A nanobody against bacterial peptide-methionine (R)-S-oxide reductase

Target, a bacterial peptide-methionine (R)-S-oxide reductase: MTPSERSYPTTKSEQEWREQLTPEEYAVLRQAGTERPGTGEYTDTKTEGVYACRACGAELFTSETKFDSHCGWPSFYSPLAGDSVEYLEDRSLPGRPRVEVRCANCGSHLGHVFEGEGYDTPTDQRFCINSIAMTLRPKDA

Starting nanobody, numbered sequentially rather than by an antibody scheme: EVQLVESGGGLVQAGESLRLSCAASGSSSLLGSAGWYRQPPGKQREGVAAILGSKRLKYAESVKGRFAISKANAKNTVYLQMNSLRPEDTAVYYCKVSEDFMPYWGQGTQVTVSS

Computed backbone of the complex, before any changes:
Amino acid sequence: MTPSERSYPTTKSEQEWREQLTPEEYAVLRQAGTERPGTGEYTDTKTEGVYACRACGAELFTSETKFDSHCGWPSFYSPLAGDSVEYLEDRSLPGRPRVEVRCANCGSHLGHVFEGEGYDTPTDQRFCINSIAMTLRPKDA
Amino acid sequence: EVQLVESGGGLVQAGESLRLSCAASGSSSLLGSAGWYRQPPGKQREGVAAILGSKRLKYAESVKGRFAISKANAKNTVYLQMNSLRPEDTAVYYCKVSEDFMPYWGQGTQVTVSS
Repeated sequence: MTPSERSYPTTKSEQEWREQLTPEEYAVLRQAGTERPGTGEYTDTKTEGVYACRACGAELFTSETKFDSHCGWPSFYSPLAGDSVEYLEDRSLPGRPRVEVRCANCGSHLGHVFEGEGYDTPTDQRFCINSIAMTLRPKDA
Repeated sequence: EVQLVESGGGLVQAGESLRLSCAASGSSSLLGSAGWYRQPPGKQREGVAAILGSKRLKYAESVKGRFAISKANAKNTVYLQMNSLRPEDTAVYYCKVSEDFMPYWGQGTQVTVSS
């Protein structure tokens, strides 16, 4: 199911998104692509601040919930608020269902969430998020 | 169905070495990320070492300079060389492979380091 099949507070045509976003950003945010592990700007970033959706600017995660999962993508154990993201069943990998995480404001693809892996975090959730899908807004900027 | 089988654990004395192996079966490749994690007694799972994509290596600070991760793509196998082992390295060690975010975990192998 694509973002254009659901209603979101921020809505643009896919042509408008293509004009706003680089091809690499569009492939991830609008076409549900996945960055290669270990390549993203924010994978190992420890800067304090808020991570916002690169497409629409809605605030998604805080650095306070970011942790080092050793997975190769930015990882968070909780979104900024319960309604910052939305969840969709993802069966695009045959026999391997996942839960997709989208920006609740514009429907852009962010990544996936996993549970029960045993990480030393308060929630034992891992929001595995494409670095290119986010913009860091530093606390002291 | 992807299955990961760890081997090479055991009981050793402090200062000795062990080499852990993780063989993937039913998997198409190890081209994504692969890593080793450990769960010490009474604690939660923590990252030890990872290969991220083709070349980027990552180590927990507590193991830098003592442990080395490598992989052999032709054998579909990930290794962890553990040198200068300490009692605090005692844990169940788990292999993990990720493809397109999807994690696959091994069953774990026990490493016990006696003083």

All structures and effects on binding are a prediction model's plausible guesses, not measurements.

The first mutant put isoleucine in place of the binder's Leu52, arginine in place of Ser98 and valine in place of Phe101. Leu52 had rested on target Gly38 and Gly72, Ser98 on Trp73, and Phe101 in a target pocket including Thr34, Trp73, Phe114 and Cys128. Computed binding fell sharply, and the starting design remained the parent sequence. No reliable binding geometry emerged, perhaps because valine underfilled the pocket or arginine crowded its edge.

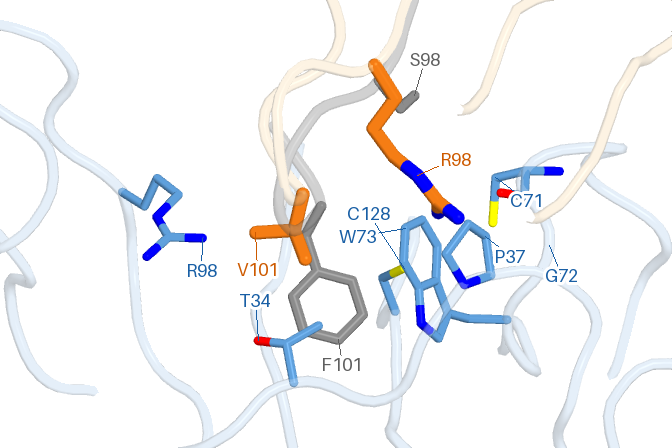
Valine in place of Phe101 and arginine in place of Ser98, overlaid on the earlier pose near target Thr34, Trp73 and Cys128, with old side chains gray, new ones orange and target residues blue. Here and below, any dashes link polar atoms that lie close in one sampled model; only those that persist from model to model count as bonds in the text.

Next came serine in place of Gly32, which grazed target Pro37, and glutamine in place of Leu52, beside target Gly38 and Gly72. The pair was predicted to stabilize the complex, and this mutant became the parent sequence. Ser32 still only grazed Pro37, but Gln52 hydrogen-bonded to the backbone of target His70, as binder Tyr37 ceased to. Binder Met102 also reached target Phe114. An amide probably suited this exposed loop backbone, although neither swap was tested alone.

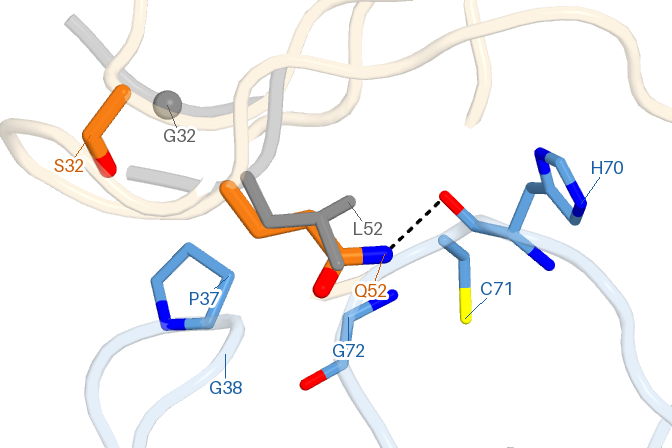
Glutamine in place of Leu52 and serine in place of Gly32, with target Pro37, His70 and Gly72.

Isoleucine in place of Ser32 and phenylalanine in place of Tyr59 altered residues that only brushed target Pro37 and His70, respectively. Computed binding went down, and both swaps were dropped. Ile32 now lay against Pro37, Phe59 stayed marginal, and binder Arg45 gained packing with target Gly118. These contacts did not explain the loss.

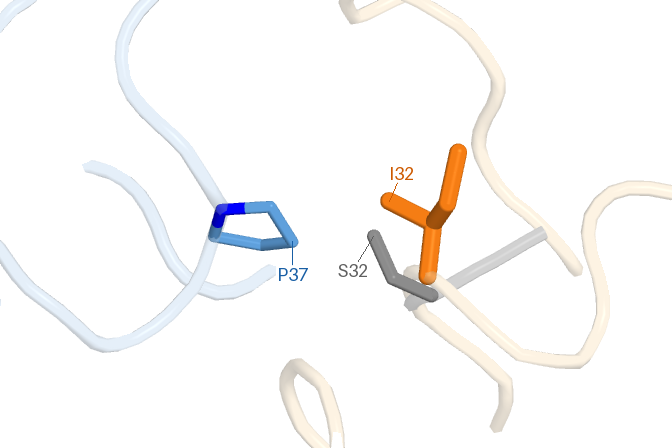
Isoleucine in place of Ser32, beside target Pro37.

Another mutant carried lysine in place of Gly53, at the edge of target Pro37, and tryptophan in place of the pocket residue Phe101. It was predicted to destabilize the complex greatly and was set aside. The binder could not be placed with confidence; the indole may have been too large, or position 53 may have needed glycine.

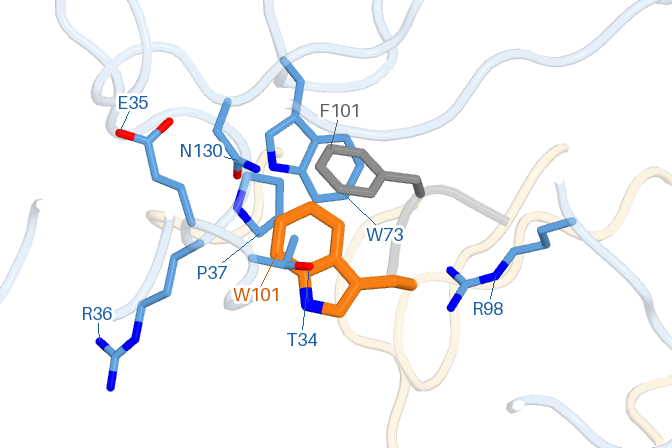
Tryptophan in place of Phe101, overlaid on the earlier pose near target Thr34, Trp73 and Asn130.

Proline in place of Gly53, near target Pro37, came with serine in place of Lys96 and asparagine in place of Pro103. Lys96 had formed a salt bridge with target Glu117 and a hydrogen bond with Tyr119, while Pro103 lay against target Phe114 and Glu117. Computed binding dropped steeply, leaving the parent sequence unchanged. No dependable structure resulted, but lost pairing and altered loop shapes were plausible causes.

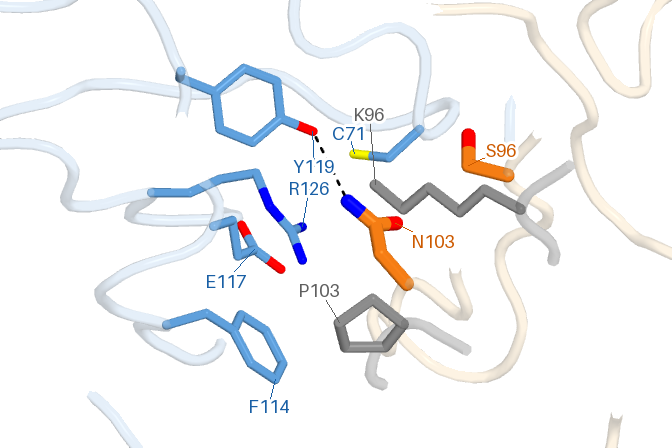
Asparagine in place of Pro103 and serine in place of Lys96, with target Phe114, Glu117 and Tyr119.

Glycine in place of Ser32, next to target Pro37, was paired with isoleucine in place of Gln52, which bonded to the backbone of target His70. The swaps were predicted to destabilize the complex strongly and were not kept. Ile52 touched target Pro37 and Gly72, Gly32 made no lasting contact, and binder Ser33 left Pro37. Isoleucine's inability to supply the hydrogen bond probably contributed.

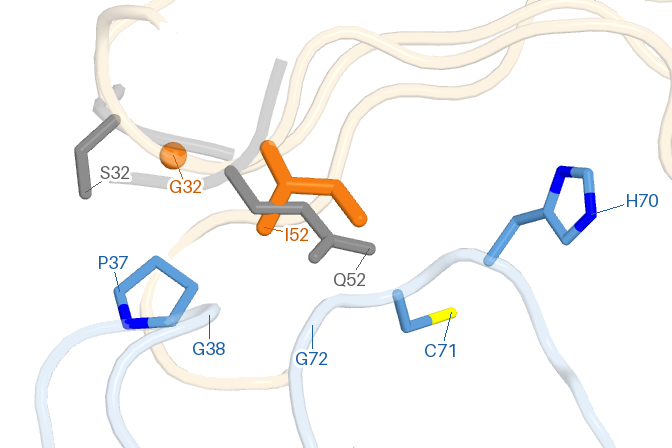
Isoleucine in place of Gln52 and glycine in place of Ser32, with target Pro37, His70 and Gly72.

The next mutant had valine in place of Ser33, phenylalanine in place of Gly53 and threonine in place of Phe101. Ser33 had bonded to the backbone of target Cys71 and, like Gly53, bordered target Pro37; Phe101 had filled the pocket. Computed binding went far down, and the mutant was discarded. Its placement was uncertain, but valine lacks serine's hydroxyl, and threonine was probably too short for the pocket.

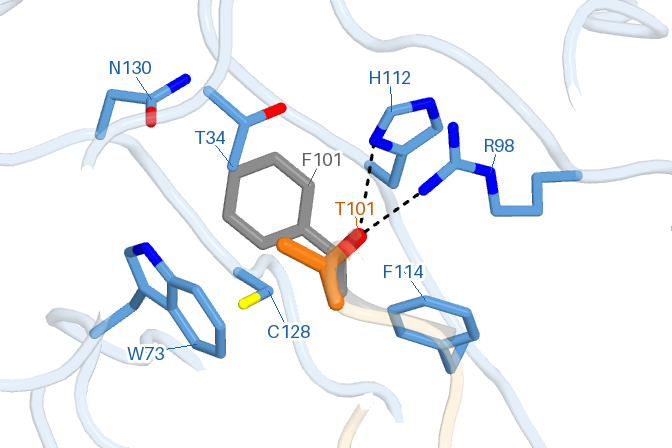
Threonine in place of Phe101, with target Trp73, Phe114 and Cys128.

Isoleucine in place of Gln52, the partner of target His70 and Gly72, was then combined with tyrosine in place of Gly53, beside target Pro37. A large destabilization was predicted, so the parent sequence stood. No convincing arrangement appeared, possibly because the loop lost both a hydrogen-bonding group and glycine's flexibility.

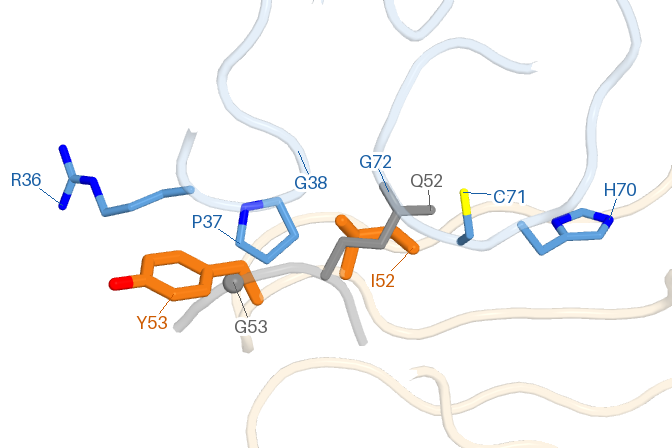
Isoleucine in place of Gln52 and tyrosine in place of Gly53, with target Pro37, His70 and Gly72.

Phenylalanine in place of Ser33, tyrosine in place of Ala50 and arginine in place of Pro103 followed. On the target, the serine had met Pro37 and Cys71, the alanine had skimmed His70, and the proline had touched Phe114 and Glu117. Computed binding fell heavily, and none was retained. The model found no trustworthy fit, suggesting that the added bulk crowded the interface.

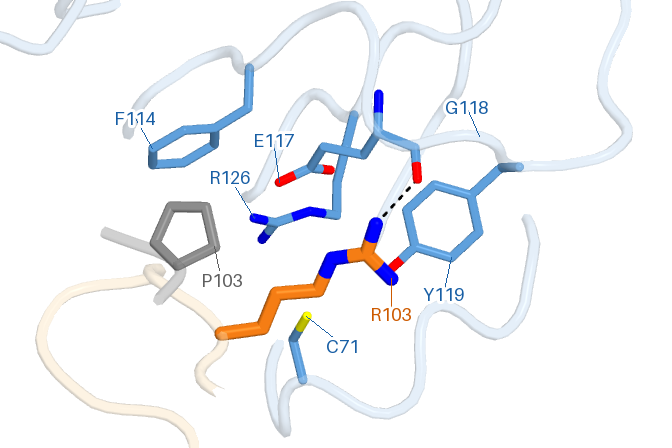
Arginine in place of Pro103, with target Phe114, Glu117 and Arg126.

Arginine in place of Lys58 accompanied alanine in place of Tyr59. Lys58 had formed salt bridges with target Asp44 and Asp68 and leaned on His70, which binder Tyr59 scarcely reached. This mutant was predicted to destabilize the complex severely and was dropped. Its contacts could not be assigned reliably. Charge was conserved, so arginine's shape or the loss of tyrosine's support within the nanobody may have mattered.

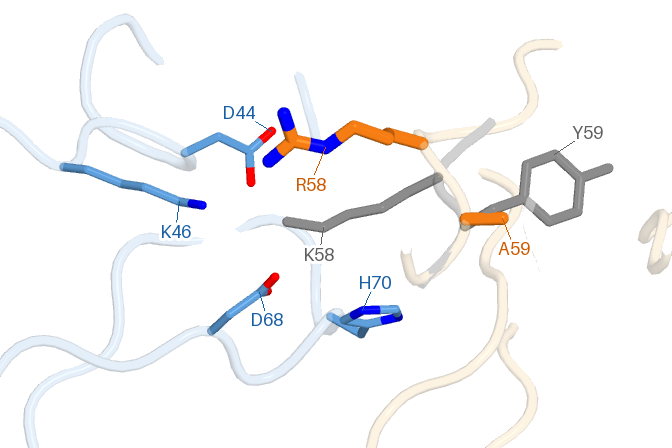
Arginine in place of Lys58 and alanine in place of Tyr59, overlaid on the earlier pose near target Asp44, Asp68 and His70.

A further mutant put glutamine in place of Leu31, aspartate in place of Ser33 and methionine in place of Phe101. Leu31 had no regular partner, Ser33 met target Pro37 and Cys71, and Phe101 occupied the pocket. Computed binding went up, and all three swaps entered the parent sequence. Gln31 stayed free, while Asp33 lay against target Pro37 and Trp73 and bonded to the Gly72 backbone. Met101 kept most of the pocket, exchanging target His112 and Phe114 for Ile129. Binder Gln52 added a bond to the backbone of target Cys71, although binder Lys96 lost its salt bridge. A flexible thioether may suit an enzyme that acts on oxidized methionine, but no swap could be credited alone.

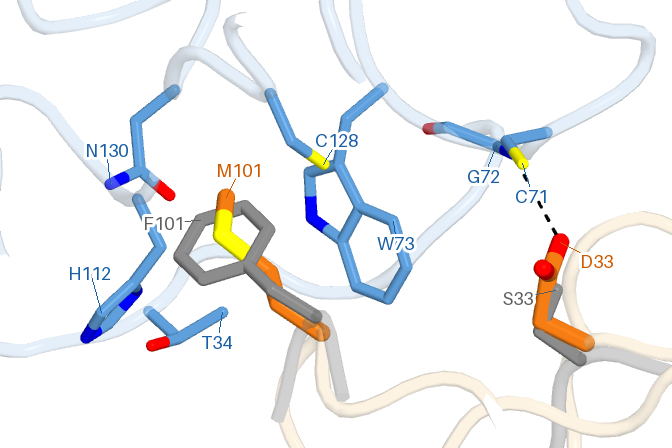
Methionine in place of Phe101 and aspartate in place of Ser33, with target Gly72, Trp73 and Cys128.

Isoleucine in place of Gln52, now bonded to the backbone of target His70 and Cys71, was tried with leucine in place of Pro103, which rested on target Phe114. Computed binding declined sharply, and neither was kept. Ile52 lay on target Gly38, Leu103 met target Cys71 and Arg126, and binder Tyr37 lost its hold on target Ser69 and Tyr119. The new contacts apparently could not compensate for those surrendered.

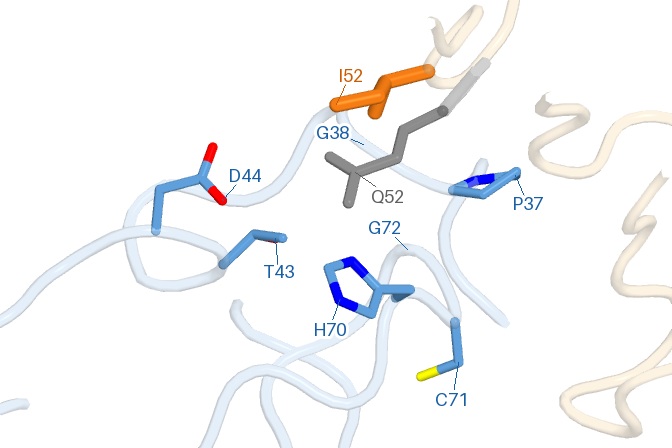
Isoleucine in place of Gln52, with target Gly38, His70 and Cys71.

Leucine went in place of both Asp33, which met target Pro37, Gly72 and Trp73, and Tyr104, which lay against target Arg96. The prediction was a much less stable complex, and the parent sequence was retained. No clear binding mode remained. Losing aspartate's hydrogen bond or the ring's packing against arginine could have been responsible.

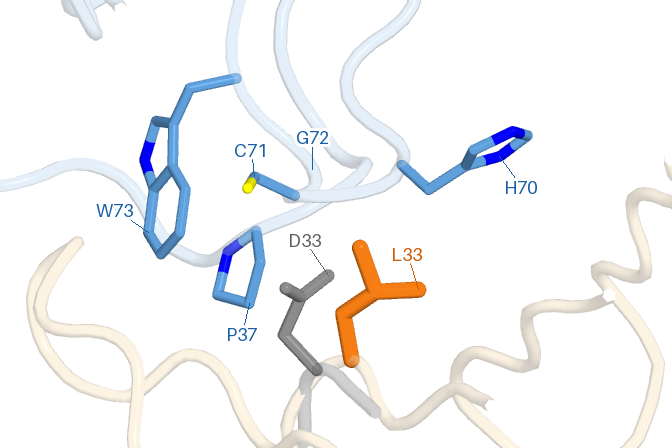
Leucine in place of Asp33, with target Pro37, Gly72 and Trp73.

Alanine in place of Leu30, which had no lasting target contact, joined isoleucine in place of the backbone-binding Gln52 and phenylalanine in place of Met101 in the pocket. Together they were predicted to destabilize the complex greatly and were discarded. Ala30 stayed free, Ile52 touched target Pro37 and Cys71 without hydrogen bonds, and Phe101 missed target Gly111, Ile129 and Asn130. Since phenylalanine had served in earlier parent sequences, isoleucine seemed the likelier cause.

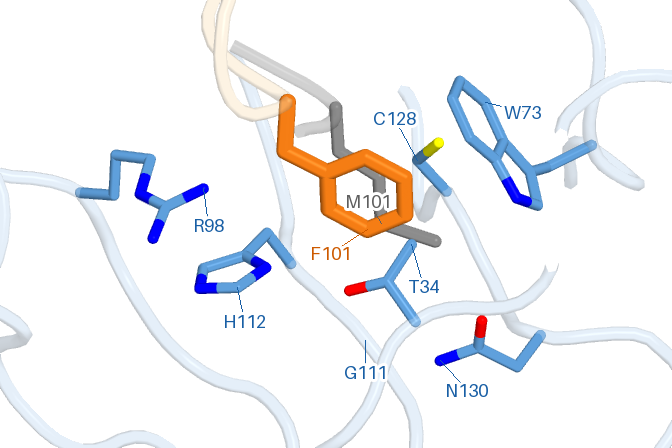
Phenylalanine in place of Met101, with target Thr34, Trp73, His112 and Cys128.

Alanine in place of Leu30 was also paired with valine in place of Ala34; neither old residue consistently touched the target. Computed binding rose, and both swaps were kept. The new residues made no steady contact either, though binder Gln44 regained a hydrogen bond to the backbone of target Tyr119. Any benefit was presumably indirect, perhaps through packing within the nanobody.

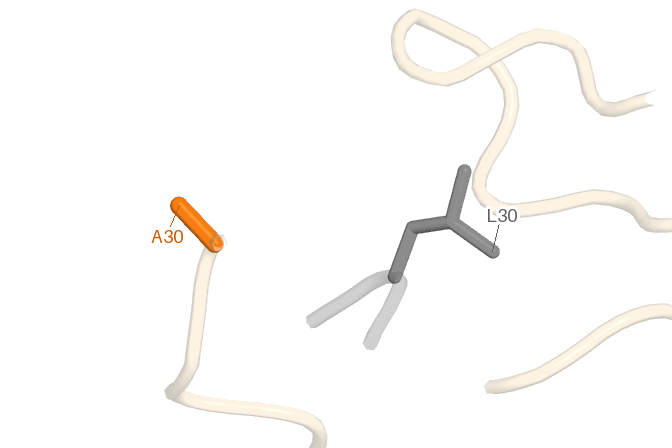
Alanine in place of Leu30, with the old binder overlaid on the new pose and no target residue near enough to draw.

This mutant was the best overall, with computed binding far above that of the starting design. It carried the new residues Ala30, Gln31, Ser32, Asp33, Val34, Gln52 and Met101.

Final nanobody: EVQLVESGGGLVQAGESLRLSCAASGSSSAQSDVGWYRQPPGKQREGVAAIQGSKRLKYAESVKGRFAISKANAKNTVYLQMNSLRPEDTAVYYCKVSEDMMPYWGQGTQVTVSS

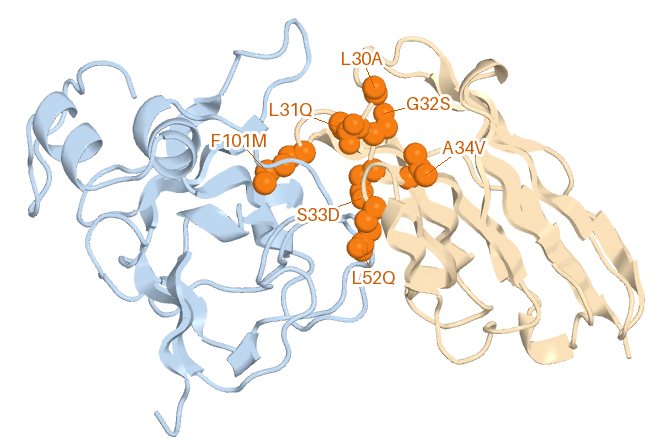
The whole final complex, with the target pale blue, the binder pale orange and side chains that differ from the start as orange spheres.

The predictions favored a binder that filled the target pocket around Trp73 and Cys128 with methionine at position 101, phenylalanine being tolerated. They also favored polar side chains that hydrogen-bonded to the target backbone from His70 to Gly72: glutamine at binder position 52, and aspartate or serine at 33. Around this core, binder Arg56 and Lys58 paired with the target's acidic patch at Asp44 and Asp68, and binder Asp100 with target Arg98. Binder Tyr37, Pro103 and Tyr104 supplied packing against target Tyr119, Phe114 and Arg96, respectively.

The predictions disfavored mutants with isoleucine at binder position 52, hydrophobic residues at 33, valine, threonine or tryptophan at 101, or replacements for Gly53, Pro103 or the Lys58 and Tyr59 pair. Because every mutant combined swaps, these preferences remained inferences, best supported where the same pattern recurred.